Researcher: The target is the outer-membrane lipoprotein carrier protein from Aestuariicella: MKNIRMLALTVLTVWWGACASNAFAASAAEKLTEQLAPLTAITGRFTQIQKDAEGDVFSRSSGTFTMQRPGMLRWETLEPFPQLLVTDGNKIWLYDEDLEQVTISSVDEQLNQTPAIIFSGELKQIKQQFDVYTKDGARFSLKPKGSGEVYQRLDIEFENNLIKRMMILDGFGQTTEFALTDVTATAVKPLSHFQFQAPQGTDVLVHE

The starting binder is a nanobody, numbered sequentially along its chain: EVQLVESGGGLVQAGGSLRLSCVASGIDIDISRLAWYRQPPGNERDWVATIFGDYIKYADSVKGRFTVSRDNAKNTLYLQMNSLEPEDTATYYCWDEFFEIWGQGTLVTVSS

Co-folded model of the target and the binder:
Amino acid sequence: MKNIRMLALTVLTVWWGACASNAFAASAAEKLTEQLAPLTAITGRFTQIQKDAEGDVFSRSSGTFTMQRPGMLRWETLEPFPQLLVTDGNKIWLYDEDLEQVTISSVDEQLNQTPAIIFSGELKQIKQQFDVYTKDGARFSLKPKGSGEVYQRLDIEFENNLIKRMMILDGFGQTTEFALTDVTATAVKPLSHFQFQAPQGTDVLVHE
Amino acid sequence: EVQLVESGGGLVQAGGSLRLSCVASGIDIDISRLAWYRQPPGNERDWVATIFGDYIKYADSVKGRFTVSRDNAKNTLYLQMNSLEPEDTATYYCWDEFFEIWGQGTLVTVSS
């Protein structure tokens, strides 16, 4: 017990460790949100390529899109087979013109299967839902924090402050890659642009 | 923040073995498309192997001799090189496809 007194004299040496020397660099999630924030309503064209785990292409498609905050998307595949995916932020309609069939789902069931999940959230939601990585502030990789997600990884690449490419890695090792072209800001569209009314003769499936 | 660092290179006799390591930071290797490349002295970089999830593919020149593996807990990619030949002499690099990042490389010299 005689030697305990020497330990009290070292308490004053900790002062320099508090030099919180500029840990104010934006996190990858904050940088991603800053890139997304100005993109309130955009339109463009896409090409979509699906690859298996070996990198072999098994599907190609192309079409047009309109994305609008909050959580609204109109994603129209024109080739090879017409399909329309549209959401108003609450419901998702998937219309297959050739089958004359529409499937109606809630956003909660389908959110993680579309690029629209990135436009739906504020910074807090992105940080809560994803681990975000970046090297250069233009390319971002997002790993879902949850264990029940349909996909394992989402990649986003920006060019000139617009989304240029996205990739989704699913749980089977398949990737869906999107290349976006002619991306421009657009006027805010009415809600009806992001909803679907089935033509007569359409088979309606409600998926809950 | 994203970085790859190779190690484990050195001098080895023909017929010998080495294990290379690539430690990653700022990415998860279990969901990344990663590759090993090598650059023989005075030559261009040659592809050696690719790993992505459970998918692994090897260059014909190394099949049966080289094995890629991961330790996800250490976020580390390995290249086990067996039955080394003098032609395997090169600087070995780890590469991430999405970020297009190389490590600094590790030199392997195989003496005859």

Where does it sit?

Modeller: Mainly on target strands carrying Y133, R139 to K143, Q152 to E157, L169 and T175, plus loops at D52 to G55 and T134 to K135. Every structure and outcome here is computed, and none is measured.

Researcher: The first step changes G to A at position 26, which grazes target Y133, and F to Y at position 99, which rests against target Y133, T134, R139 and S141. This would impair predicted recognition. True?

Modeller: True, severely. No reliable pose emerges, so neither mutation can be singled out. The start remains the current lead.

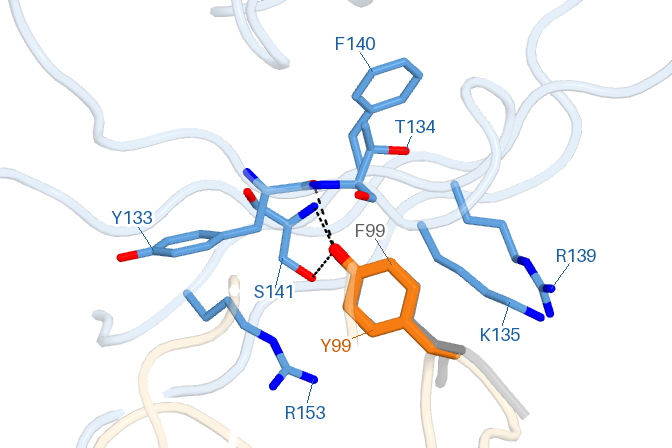
F to Y at position 99 near target Y133, T134, R139 and S141, with the old side chain gray, the new orange and target residues blue. These views use one predicted model apiece and draw its polar contacts as dashes; the text follows the consensus of the predictions, so the two can differ.

Researcher: Take F to G at position 98, in CDR3. F98 lies against target R139, F140 and D155, and has a backbone hydrogen bond to R139. Does the variant bind less well?

Modeller: Yes, far less well in the prediction, with no trustworthy pose. Removing the ring probably empties a packing site and loosens the loop.

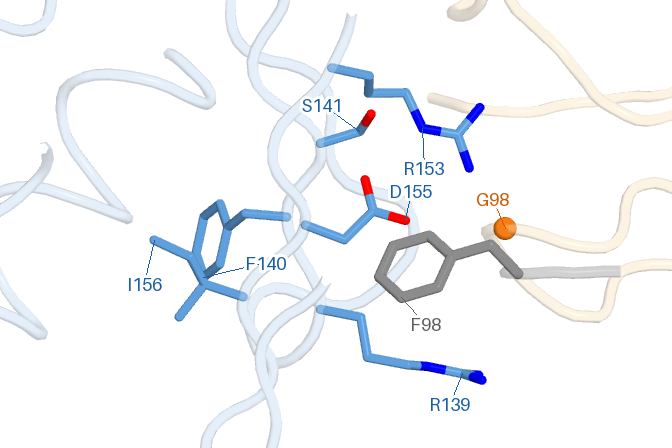
F to G at position 98, with target R139, F140 and D155.

Researcher: Next come Y to Q at position 55, which contacts target A53 and E54, and E to K at position 100, which forms a salt bridge with target R139. Better or worse?

Modeller: Better, as modelled, and this becomes the current lead. Q55 keeps both contacts and adds a hydrogen bond to the target's A53 backbone, while K100 simply leans on R139. That salt bridge seems dispensable, though the mutations' shares are unresolved.

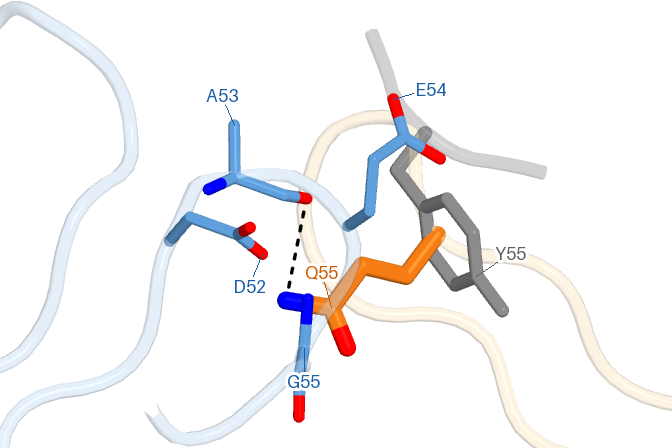
Y to Q at position 55, beside target A53 and E54.

Researcher: Judge G to R at position 53, which has no stable contact, with I to M at position 101, which touches target K135. Does binding drop?

Modeller: No, predicted binding climbs, and both carry forward. Binder R53 brushes target Q152, L169 and D170. M101 stays on K135, joined by binder F99, while binder D28 stops packing against target K143. Longer side chains may help, but neither earns the credit alone.

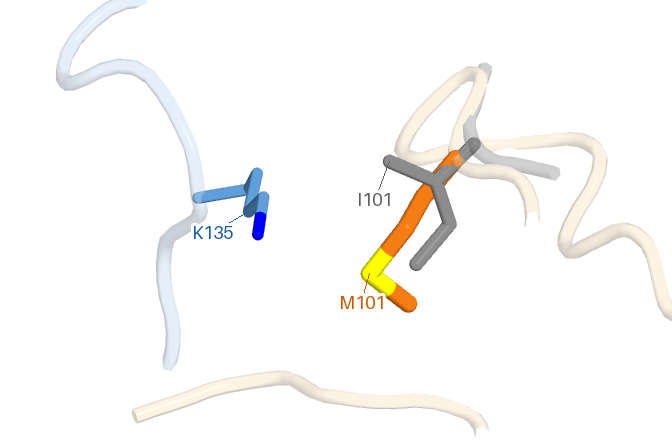
I to M at position 101, beside target K135.

Researcher: Consider G to P at position 26, barely reaching target Y133, with F to G at position 98, which sits on target R139, F140 and D155. Is binding raised, lowered or preserved?

Modeller: Roughly preserved in the model, so the current lead stays. The pose shifts: P26 and binder I27 settle on Y133, and G98's backbone hydrogen-bonds to target R165, while binder I31 and F52 lose contacts. The new arrangement may offset the missing ring.

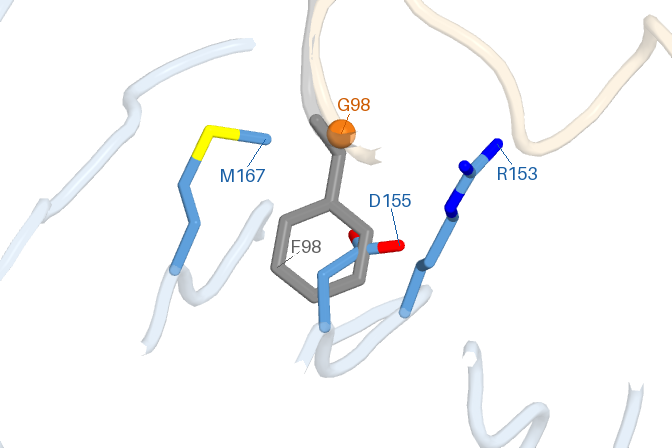
F to G at position 98 near target R153, D155 and M167, with the old binder overlaid on the new pose.

Researcher: Does Q to Y at position 55 make a better binder? Q55 touches target E54 and hydrogen-bonds to the target's A53 backbone.

Modeller: No, a poorer one is predicted. Tyrosine contacts both residues but loses the hydrogen bond, suggesting that glutamine's amide suits this loop.

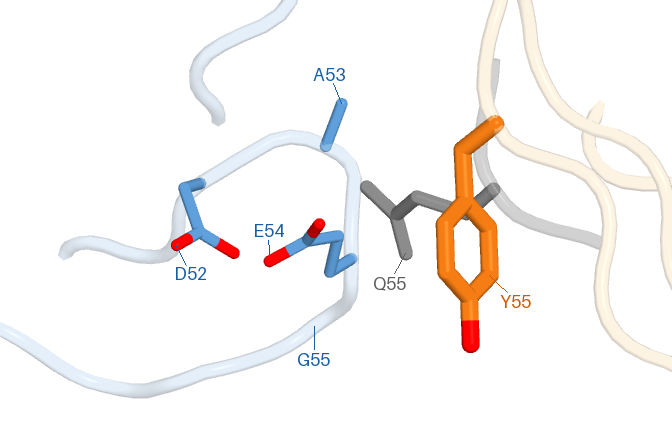
Q to Y at position 55, beside target A53 and E54.

Researcher: G to P at position 26 alone, where glycine skims target Y133, would impair recognition. True?

Modeller: Not true; predicted recognition improves, giving a new current lead. P26 and binder I27 both pack against Y133. Proline plausibly stiffens CDR1 and offers a nonpolar surface to the aromatic ring.

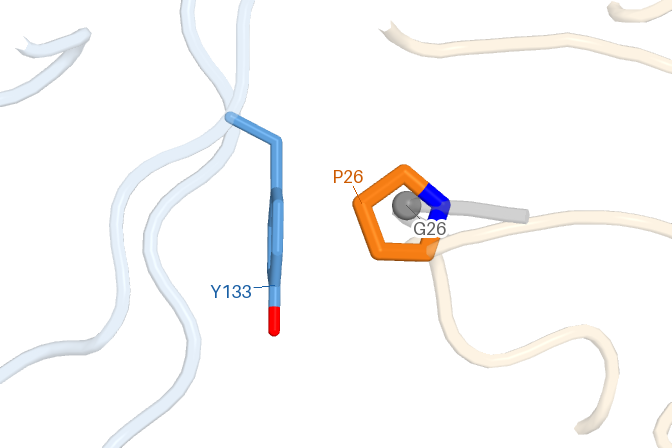
G to P at position 26, beside target Y133.

Researcher: Now I to F at position 31, with Q to Y at position 55. I31 contacts target K143, Q152, R153 and L169; Q55 holds target A53 and E54. Does this bind less well?

Modeller: Yes, less well by prediction. F31 keeps its backbone hydrogen bond to R153 but loses K143, and Y55 retains only E54. Tyrosine already hurt alone, so phenylalanine's effect is uncertain.

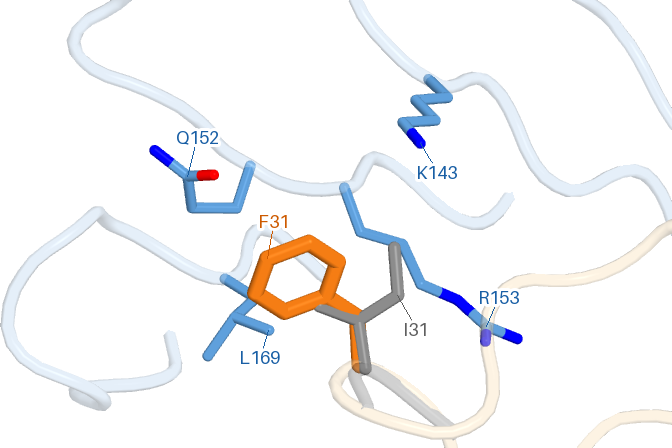
I to F at position 31, among target K143, Q152, R153 and L169.

Researcher: Tell me whether D to N at position 28 leaves binding better or worse. D28 forms a salt bridge with target K143.

Modeller: Much worse, as computed, with no dependable pose. Asparagine is similar in size but neutral, so the charge probably matters.

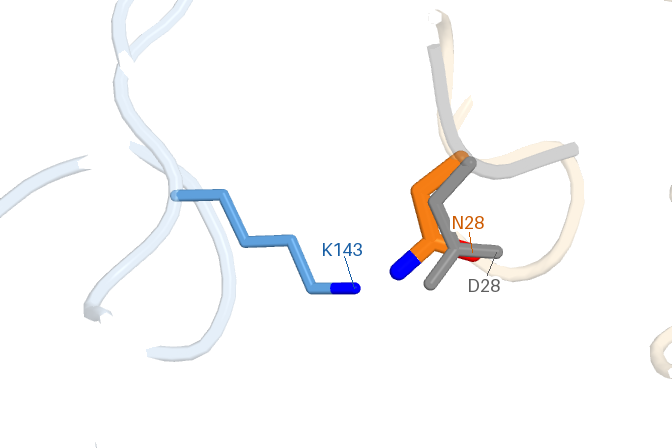
D to N at position 28 near target K143, with the variant overlaid on the earlier pose.

Researcher: Judge S to Y at position 32, where serine hydrogen-bonds to target R153. Does binding drop?

Modeller: Yes, predicted binding drops. Y32 packs against R153 and hydrogen-bonds to target S141 instead. Despite some gains elsewhere, binder F52 leaves target T175 and binder Q55 loses its hydrogen bond. The bulky ring may displace the neighbouring loops.

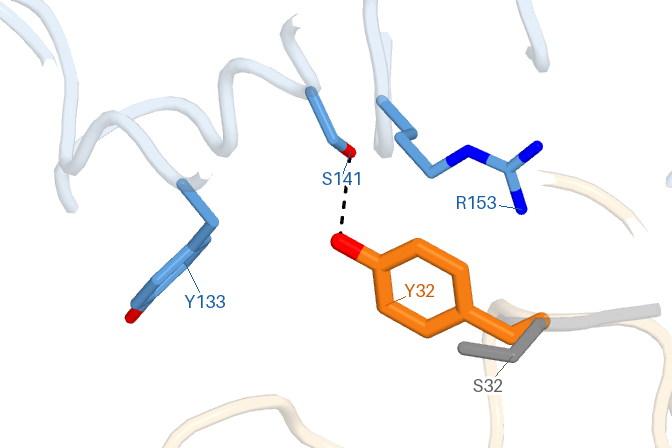
S to Y at position 32, with target Y133, S141 and R153.

Researcher: Does F to L at position 98 raise, lower or preserve binding? F98 now contacts target R139, F140, S141, D155 and I156.

Modeller: It sharply lowers modelled binding. L98 instead touches target M167, and its backbone hydrogen-bonds to target R165. Hydrophobicity alone seems insufficient to hold the ring's site.

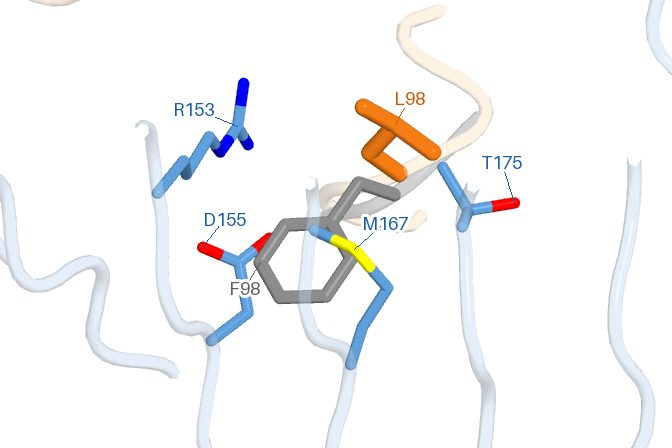
F to L at position 98 near target R153, D155 and M167, with the old binder overlaid on the new pose.

Researcher: Is R to H at position 53, with F to Y at position 99, an improvement? Binder R53 now hydrogen-bonds to target Q152; F99 touches target Y133, T134, K135, R139 and S141.

Modeller: No, it is predicted to be far poorer. H53 trades Q152 for target F172 and G173, and binder Q55 loses its hydrogen bond. Y99 gains hydrogen bonds to Y133's backbone and S141, so extra polar contacts guarantee nothing. The blame cannot be divided.

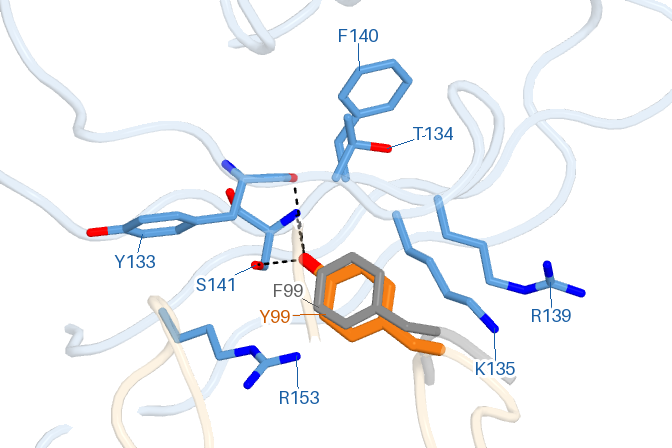
F to Y at position 99, among target Y133, T134, K135, R139 and S141.

Researcher: F to L at position 98 with F to H at position 99 replaces both rings flanking target R139. Recognition would be impaired. True?

Modeller: True, heavily in the prediction, and no convincing pose appears. Leucine was already costly alone, so histidine's part is unknown.

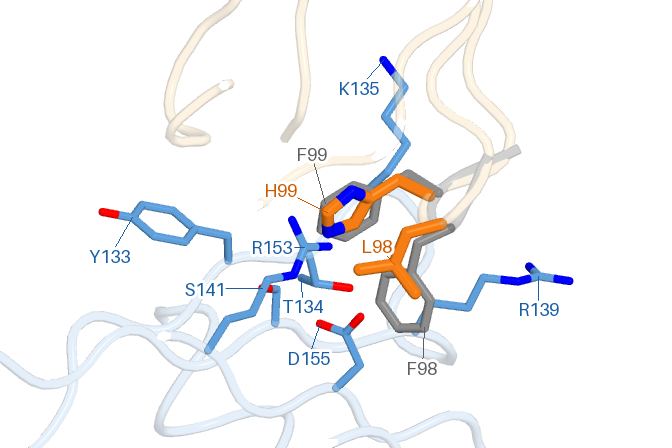
F to L at position 98 and F to H at position 99 near target Y133, R139 and D155, with the variant overlaid on the earlier pose.

Researcher: Take I to A at position 31, which contacts target K143, Q152, R153 and L169, with F to A at position 98, on target R139 to S141. Does it bind less well?

Modeller: Yes, far less well as computed, without a reliable pose. Shrinking both side chains presumably removes too much packing.

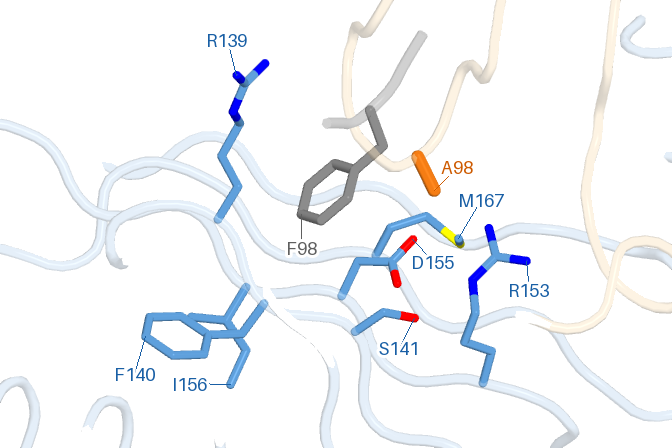
F to A at position 98, with target R139, F140, S141 and D155.

Researcher: D to F at position 28 replaces target K143's salt-bridge partner, and Q to A at position 55 replaces the residue hydrogen-bonded to target A53. Better or worse?

Modeller: Far worse by prediction, and the pose is uncertain. Losing the charge could suffice, as the asparagine variant suggests, so alanine cannot be judged separately.

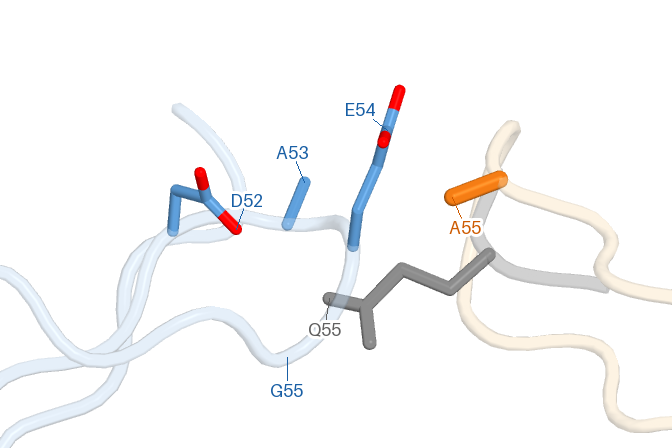
Q to A at position 55, beside target A53 and E54.

Researcher: Judge Q to F at position 55 alone, again where glutamine holds target A53 and E54. Does binding drop?

Modeller: Yes, it drops in the model. F55 touches only E54, and binder F98 loses its hydrogen bond to target R139. As with tyrosine, a ring apparently cannot replace the amide.

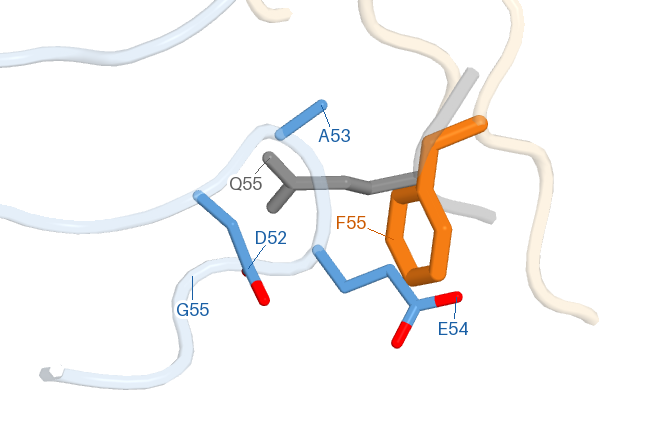
Q to F at position 55, beside target A53 and E54.

Researcher: What does F to L at position 52 do to binding? Binder F52 rests on target L169 and T175.

Modeller: It lowers predicted binding. Leucine only grazes both, probably because it is too small to cover this patch.

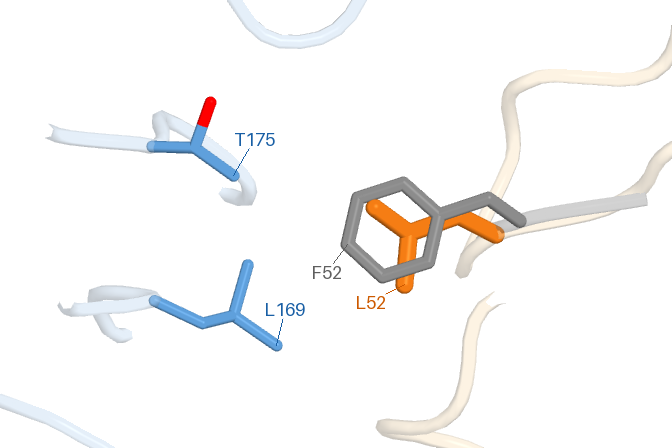
F to L at position 52, beside target L169 and T175.

Researcher: Which design is best overall?

Modeller: The one carrying P26, R53, Q55, K100 and M101. It is predicted to bind far better than the start, with a confidently modelled interface: EVQLVESGGGLVQAGGSLRLSCVASPIDIDISRLAWYRQPPGNERDWVATIFRDQIKYADSVKGRFTVSRDNAKNTLYLQMNSLEPEDTATYYCWDEFFKMWGQGTLVTVSS

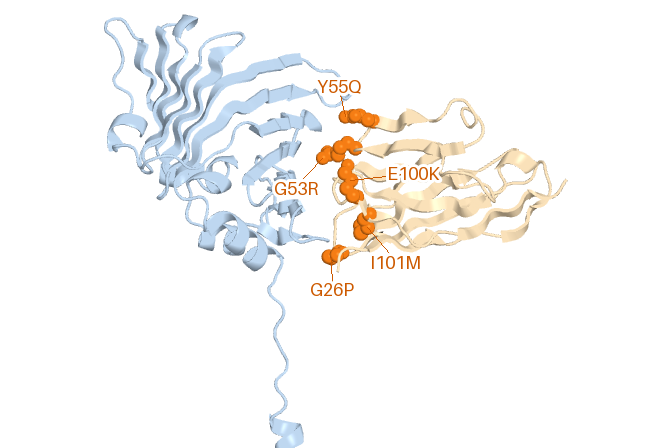
The final complex, with the target pale blue, the binder pale orange and side chains differing from the start as orange spheres.

Researcher: What does this target want from a binder?

Modeller: The predictions favor phenylalanine at binder position 98 against target R139 and F140, and at 52 over target L169 and T175. They favor a negative charge at 28 for target K143, proline at 26 against target Y133, a small polar serine at 32 for target R153, and glutamine at 55 for the target's A53 backbone. I31, R53, F99, K100 and M101 belong to the best interface but are never varied alone, so their case is weaker.

Avoid neutralizing position 28, putting rings at 32 or 55, or shrinking 52 or 98. Losing the ring at 98 is tolerated only once, alongside a mutation to proline at 26 and in a shifted pose.